# Substitutions in an antibody Fv against a DUF2007 protein

The target was a DUF2007 domain-containing protein from Alphaproteobacteria, possibly a single domain of it.

Target sequence: MPLVTLDTLFDPMAAEMMRMRLEAGGIEAVVFDAGIASLIGSGVSGVRVMVLDEDEAAARALLAEL

Starting Fv: VH: QVQLQESGPGLVKPSQTLSLTCTVSAYSISSGYRWNWIRQHPGKGLEWIGYIAALDRTKYNPSLKSRVTISRDTSKNQFSLKLSSVTAADTAVYYCARHLSGSRGYSWGQGTTLTVSS VL: DIQMTQSPSSLSASVGDRVTITCRASQNIYNFFAWYQQKPGKVPKPLIYSASNLQSGVPSRFSGSGSGTDFTLTISSLQPEDVATYFCHQHIRSPRTFGAGTKLELK

Structure prediction before any mutation:
């Protein structure tokens, strides 16, 4: 799979902010729901922030500086 | 609206190094976007060469990696391609292109033709 | 590398026809997929991003569909100015790759 999960967040807005942060740093990122399990409560599932496998190291370095 | 303009020699002899420059206006290349080189061979499709991004992070097409360097000069708002040891197979139209935020596609320059004379 | 296979390589159609062009990726690329239009002597122009979203300024007769590996560009009613070569593109993985193109001509 060319996409890897960088982080799983329970707050969709925090996930979108992380995605926007990554893209401002030149790293493509997408936000995926953890699937249907999110319907039973926010604390049971999360929203995945995913990046290309080739970008994982750069993405983690970018976020660590914050 | 961002504008990109390629410049280069037009004609290069085999074994020489091609040097192309993309001048960017209306937007700073210091941004986190990806600044690409893409080429189009005669009678063939488009080939992605590589990009330079924030912190001078580069990615190159593996088929060209040993011959390619992409760099930028933020004081001139330019980024450049060097392609060493050119052959007739490198004859193409060369485009610079900004990859917009997210998946919004490329903003393309006008293209510059490079001919490698045999 | 991810291969992008376009079909057909060329086609001729009449003004007003519905035109369909397809592209298949050799691996799952989710929606990291775009369509480009290139008119003769011009630079490529983005048409569709994220598989299905119209780029700003593109006429509504253009539409894109698909995800994963199978993608379609549709022109609902062909116009004379749509004569061009159409390229599909994946940007999920290095090297970024393009389809070989579909040349669309008027009958």
């Amino acid at each position: 799979m060319p996409l890897v999960t960088l982080d799983t967040l329970f707050d969709p807005m925090a996930a979108e902010m992380m995605r926007m942060r990554l893209e401002a740093g030149g790293i493509e990122a997408v936000v995926f729901d953890a699937g249907i399990a999110s319907l039973i409560g926010s604390g049971v599932s999360g929203v995945r922030v995913m990046v290309l496998d080739e970008d994982e190291a750069a993405a983690r370095a970018l976020l660590a500086e914050l | 609206q961002v504008q990109l303009q390629e410049s280069g020699p037009g004609l290069v002899k085999p074994s020489q190094t091609l040097s192309l420059t993309c001048t960017v206006s209306a937007y700073s290349i210091s941004s986190g976007y990806r600044w690409n080189w893409i080429r189009q061979h005669p009678g063939k499709g488009l080939e992605w060469i590589g990009y330079i991004a924030a912190l001078d992070r580069t990615k190159y097409n593996p088929s060209l990696k040993s011959r390619v360097t992409i760099s930028r000069d933020t004081s001139k708002n330019q980024f450049s391609l060097k392609l060493s040891s050119v052959t007739a197979a490198d004859t193409a139209v060369y485009y610079c292109a900004r990859h917009l935020s997210g998946s919004r596609g490329y903003s393309w320059g006008q293209g510059t033709t490079l001919t490698v004379s045999s | 590398d991810i291969q992008m296979t376009q079909s057909p390589s060329s086609l001729s159609a009449s003004v007003g026809d519905r035109v369909t062009i397809t592209c298949r990726a050799s691996q799952n690329i989710y929606n990291f997929f775009a369509w480009y239009q290139q008119k003769p002597g011009k630079v490529p122009k983005p048409l569709i991003y994220s598989a299905s979203n119209l780029q700003s300024g593109v006429p509504s007769r253009f539409s894109g569909s698909g995800s994963g590996t199978d993608f379609t560009l549709t022109i609902s009613s062909l116009q004379p100015e749509d004569v061009a070569t159409y390229f599909c593109h994946q940007h999920i993985r290095s090297p970024r790759t393009f389809g070989a193109g579909t040349k669309l001509e008027l009958k």

The site combined acidic target residues (E23, E28, D53, E54, D55), a hydrophobic patch (P2, L3, V30, F32, L52) and loop backbone at G25 and G26. Antibody residues carry a VH or VL prefix, and numbering is sequential along each chain. All structures and changes in binding were computed, not measured.

## 1. VH G32D, VL Y30G and VL R96Q

Together, VH G32D, VL Y30G and VL R96Q were expected to hurt binding relative to the start. Originally, VH G32 in CDR-H1 made a backbone hydrogen bond with target G26, VL Y30 in CDR-L1 lay against target L3 and F32, and VL R96 in CDR-L3 formed a salt bridge with target E54.

The mutant had no reliable pose. Making the antibody more negative plausibly suited this acidic site poorly, but no single substitution could be blamed.

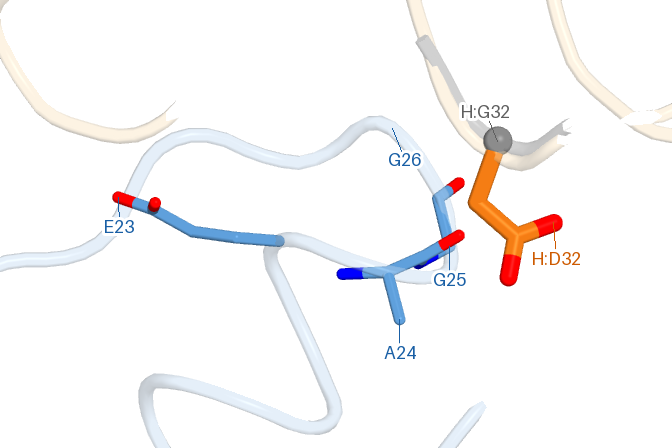
VH G32D laid onto the earlier pose near target E23, A24, G25 and G26, with old side chains gray, new ones orange and target residues blue. Throughout, dashed lines are the polar contacts of just the one model drawn; the discussion ignores those that don't recur across predictions.

## 2. VL S94D

VL S94D, in CDR-L3, was expected to hurt. The serine had hydrogen-bonded to target E54 through both backbone and side chain. The mutant could not be placed confidently, so repulsion between aspartate and that glutamate remained an inference.

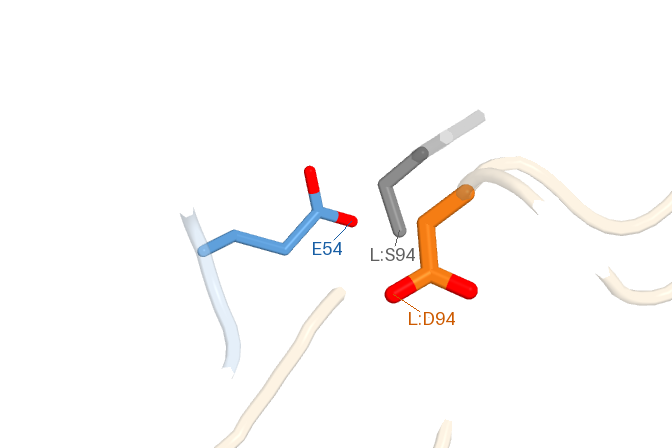
VL S94D beside target E54.

## 3. VL I92D

With VL I92D, also in CDR-L3, the expected effect was to hurt binding. Isoleucine had nestled against target P2, L3 and L52. No dependable pose emerged for aspartate, whose charge would probably be costly to bury among those nonpolar residues.

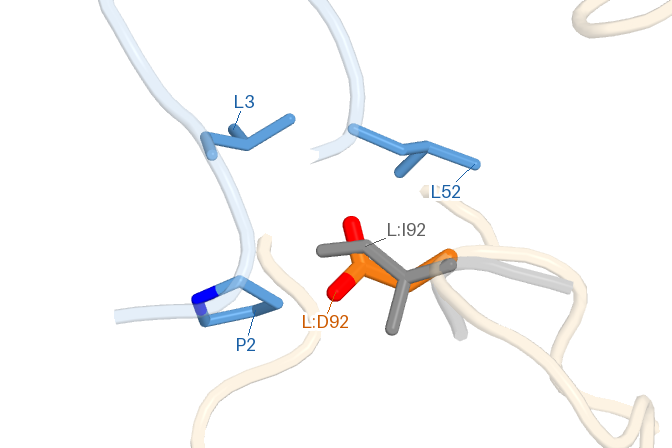
VL I92D laid onto the earlier pose, with target P2, L3 and L52.

## 4. VH K59M, VL Y30F and VL I92S

Combining VH K59M, VL Y30F and VL I92S was expected to hurt. VH K59 in CDR-H2 had rested on target E54 and hydrogen-bonded to its backbone, which a methionine side chain cannot do in the same way. At the hydrophobic patch, phenylalanine preserved the ring of VL Y30, while serine removed most of the bulk of VL I92. The pose was uncertain and the effects inseparable.

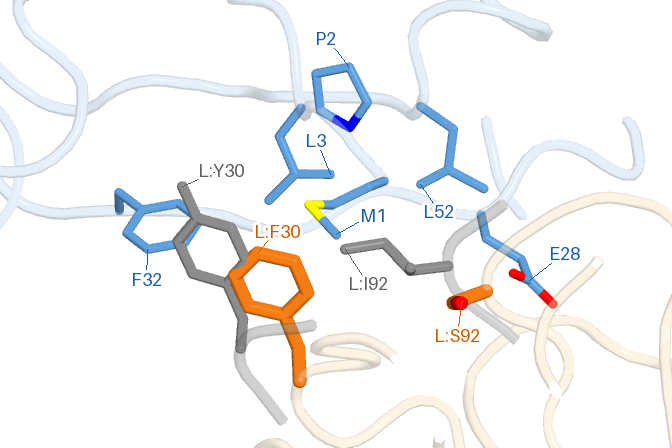
VL Y30F and VL I92S with target M1, P2, L3, E28, F32 and L52.

## 5. VL Y30K

On its own, VL Y30K was expected to hurt. It replaced the ring lying on target L3 and F32 with a flexible, charged chain, and no trustworthy pose resulted. A positive charge may have been unwelcome on this nonpolar part of an otherwise acidic site.

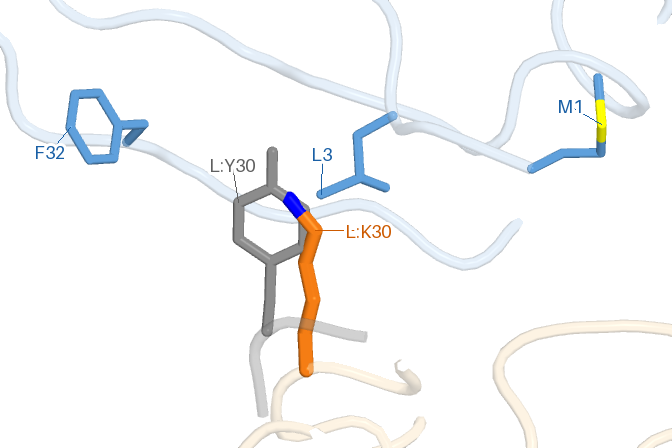
VL Y30K near target M1, L3 and F32.

## 6. VH G32Y, VH R34Q and VL I92R

This mutant carried VH G32Y, VH R34Q and VL I92R, a set expected to hurt. VH R34 in CDR-H1 had lain against target E28, formed a salt bridge with it and hydrogen-bonded to the backbone of target G26. Glutamine removed that charge, tyrosine added bulk beside the target loop, and arginine brought charge to the hydrophobic patch. Any of these could have contributed, and there was no reliable pose to inspect.

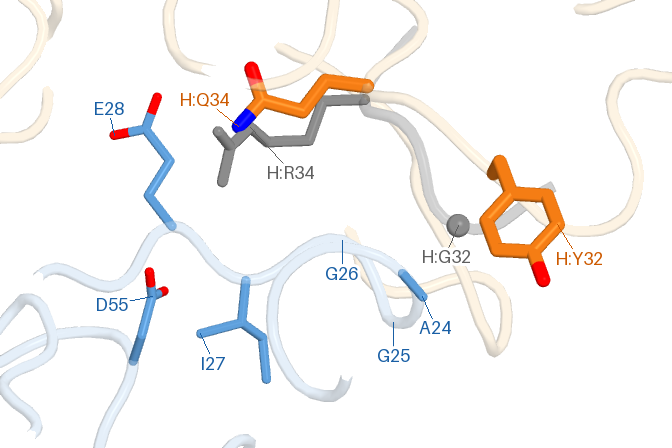
VH R34Q and VH G32Y laid onto the earlier pose, with target A24 through E28 and D55.

## 7. VL I92E

VL I92E was expected to hurt, leaving the starting design as the running best. Like aspartate, the longer glutamate gave no convincing pose. The likely problem was again a carboxylate where isoleucine had met target P2, L3 and L52.

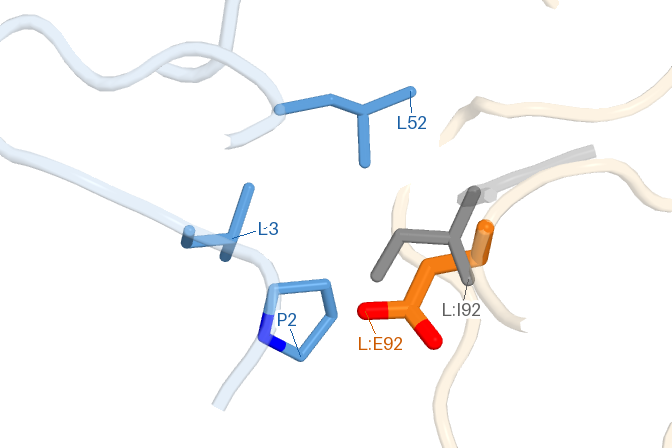
VL I92E with target P2, L3 and L52.

## 8. VH R34K

VH R34K was expected to help, and this mutant became the running best. Where arginine had engaged target G26 and E28, lysine formed salt bridges with target E54 and D55. New hydrogen bonds also appeared from VH Y51 to target E54, from VH R57 to the backbone of that glutamate, and from VH S101 to the backbone of target E23.

Because the charge was unchanged, the gain probably came from geometry, with the smaller cationic group fitting better against the acidic helix.

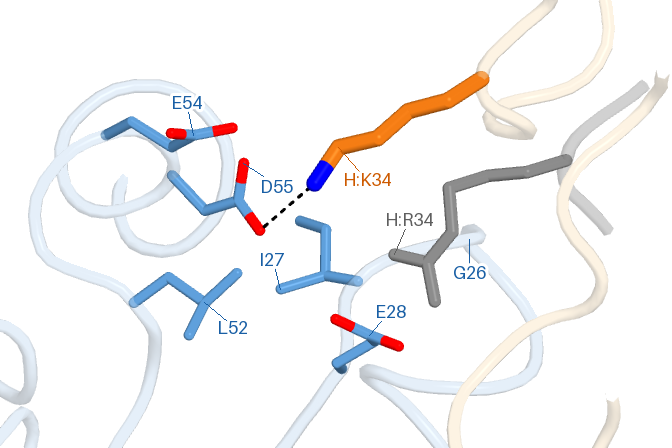
VH R34K among target G26, I27, E28, L52, E54 and D55.

## 9. VH H99F

Added to VH R34K, the CDR-H3 substitution VH H99F was expected to help greatly and was carried forward. Both histidine and phenylalanine lay against target E28. Elsewhere, VL I92 regained contact with target L3, while the VH K34 salt bridge to target E54 and the VH S101 bond to target E23 disappeared.

These contacts did not explain so large a gain. The larger, less polar ring may have filled the space better or steadied the loop.

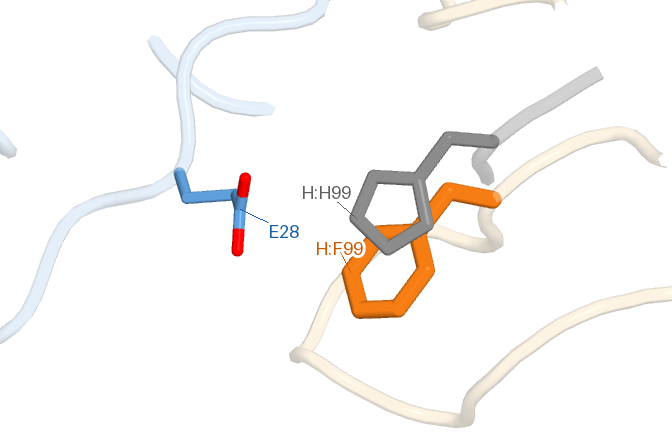
VH H99F beside target E28.

## 10. VL I92L

Against the new running best, VL I92L was expected to hurt. Leucine still touched target P2 and L3, but neighboring VL R93 lost its salt bridge with target D53, and VL S94 lost its backbone hydrogen bond to target E54. Moving the side-chain branch may have shifted CDR-L3, suggesting that hydrophobicity alone was not enough.

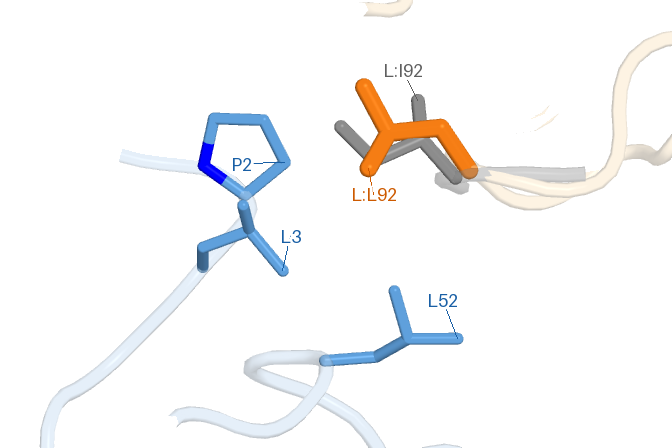
VL I92L with target P2, L3 and L52.

## 11. VH S101A

VH S101A, in CDR-H3, was expected to make little difference and was not kept. Serine had rested against target E23, whereas alanine only grazed it. Neither that contact nor the hydroxyl seemed to contribute much.

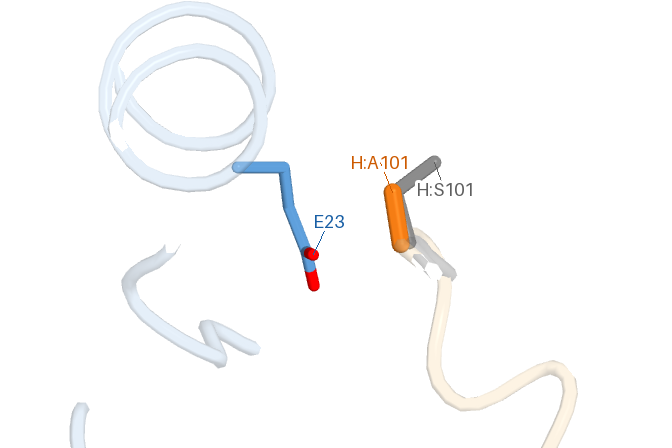
VH S101A beside target E23.

## 12. VL Y30N

The substitution VL Y30N was expected neither to help nor to hurt, so tyrosine stayed. Asparagine scarcely reached target L3 and F32, which the ring had covered. The ring thus appeared dispensable here, and the earlier lysine result may have reflected its charge or the different antibody background.

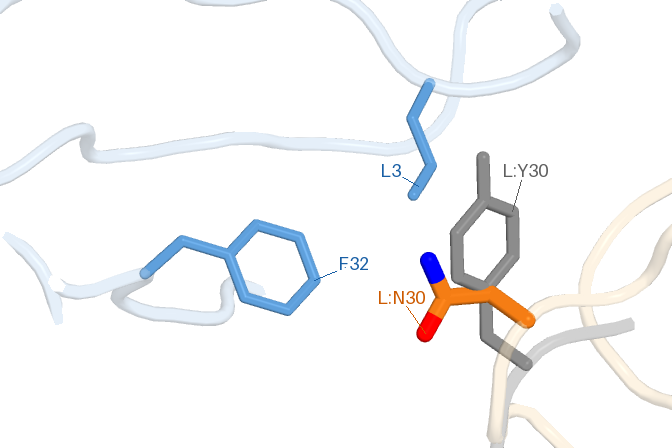
VL Y30N near target L3 and F32.

## 13. VL I92M

VL I92M was expected to hurt severely. Methionine contacted target P2 and L52, where isoleucine had contacted P2 and L3. Losing target L3 may have added to the cost, although leucine had kept it and still fared worse. A need for isoleucine's compact, beta-branched, nonpolar shape would fit every substitution tried here.

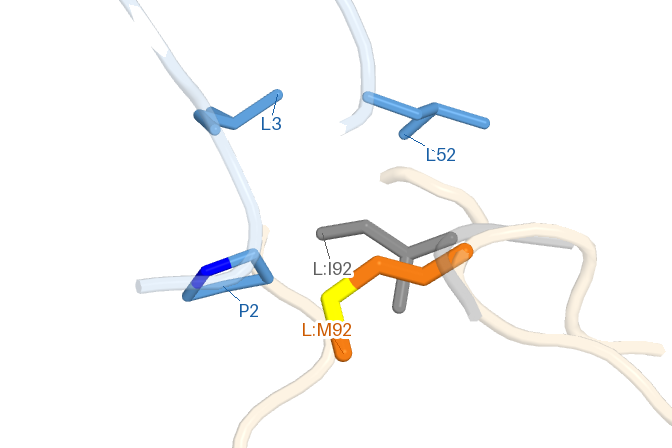
VL I92M with target P2, L3 and L52.

## 14. VH G32A, VH L55G and VH K59V

As a group, VH G32A, VH L55G and VH K59V were expected to help, and all three entered the running best. VH G32 had by now only brushed target G25 and G26; alanine sat against G25 and made a backbone-to-backbone hydrogen bond with G26. In CDR-H2, VH position 55 had no persistent target contact before or after, and VH V59 largely gave up the lysine's contact with target E54.

VH K34 regained its salt bridge with target E54, VH Y51 settled against that residue, and VH S103 hydrogen-bonded to target E28. Salt bridges to target E28 from VH K34 and VL R96 were lost. A closer fit at the target loop was a plausible benefit, but no substitution could be credited alone.

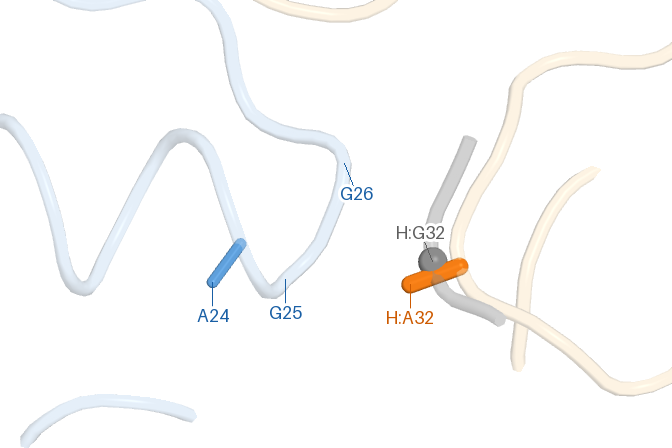
VH G32A beside target A24, G25 and G26.

## 15. VH G102W, VL H91V and VL S94P

The combination of VH G102W, VL H91V and VL S94P was expected to hurt greatly and was dropped. In CDR-H3, VH G102 had made a backbone hydrogen bond to target E23; tryptophan instead spread over target E28, A29, V30 and L52. In CDR-L3, VL H91 had hydrogen-bonded to target E28, whereas valine merely skimmed target L52. Proline pressed on target E54, which VL S94 had only lightly touched.

VH R57 lost contact with target A58, VH S103 its bond to target E28, and VL Y30 its contact with target L3. Tryptophan may have displaced the polar partners of target E28, though its effect was not isolated.

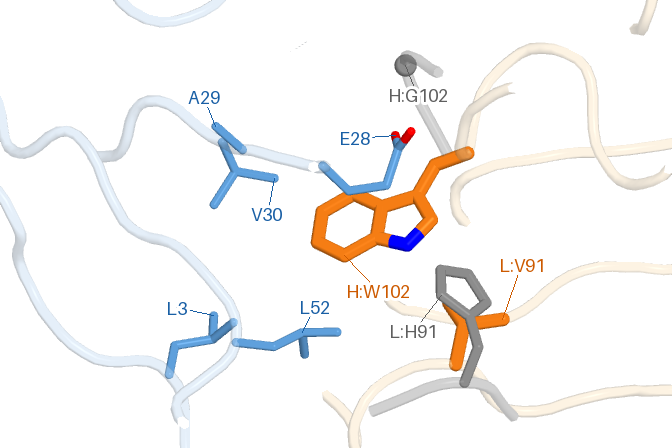
VH G102W and VL H91V with target L3, E28, A29, V30 and L52, the old binder laid onto the new pose.

## The final design and what the predictions favored

Mutant 14 was the overall best, carrying VH G32A, R34K, L55G, K59V and H99F with VL unchanged. It had a confidently modelled interface and was predicted to bind far better than the start.

Final Fv: VH: QVQLQESGPGLVKPSQTLSLTCTVSAYSISSAYKWNWIRQHPGKGLEWIGYIAAGDRTVYNPSLKSRVTISRDTSKNQFSLKLSSVTAADTAVYYCARFLSGSRGYSWGQGTTLTVSS VL: DIQMTQSPSSLSASVGDRVTITCRASQNIYNFFAWYQQKPGKVPKPLIYSASNLQSGVPSRFSGSGSGTDFTLTISSLQPEDVATYFCHQHIRSPRTFGAGTKLELK

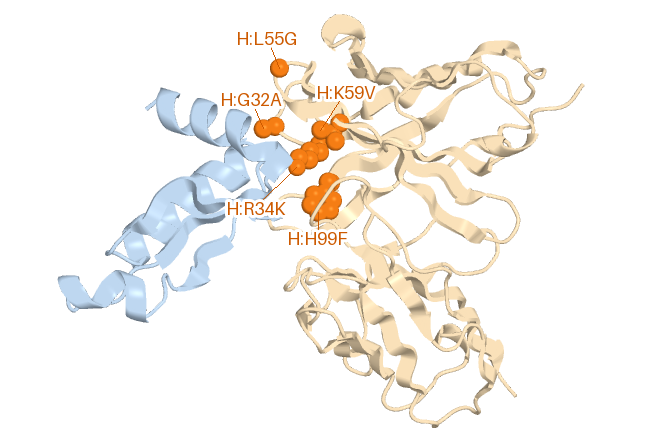
The whole final complex, with the target pale blue, the binder pale orange and side chains that differ from the start as orange spheres.

At target E54 and D55, the predictions favored cations and hydrogen-bond donors: lysine over arginine at VH 34, supported by VH Y51, VH R57 and VL R96. Around target E28, they favored phenylalanine at VH 99, with VH S103 and VL H91 as polar partners. Small residues at VH 32 and VH 102 accompanied backbone hydrogen bonds to target G26 and E23, although these positions were changed only in combinations.

On the hydrophobic patch, the predictions favored isoleucine at VL 92 over every alternative tried, alongside the aromatic VL F32. VL 30 tolerated asparagine, as VH 101 tolerated alanine beside target E23. The predictions argued against an acid facing target E54, charge at VL 30 or VL 92, and, less certainly, added bulk that displaces the partners of target E28.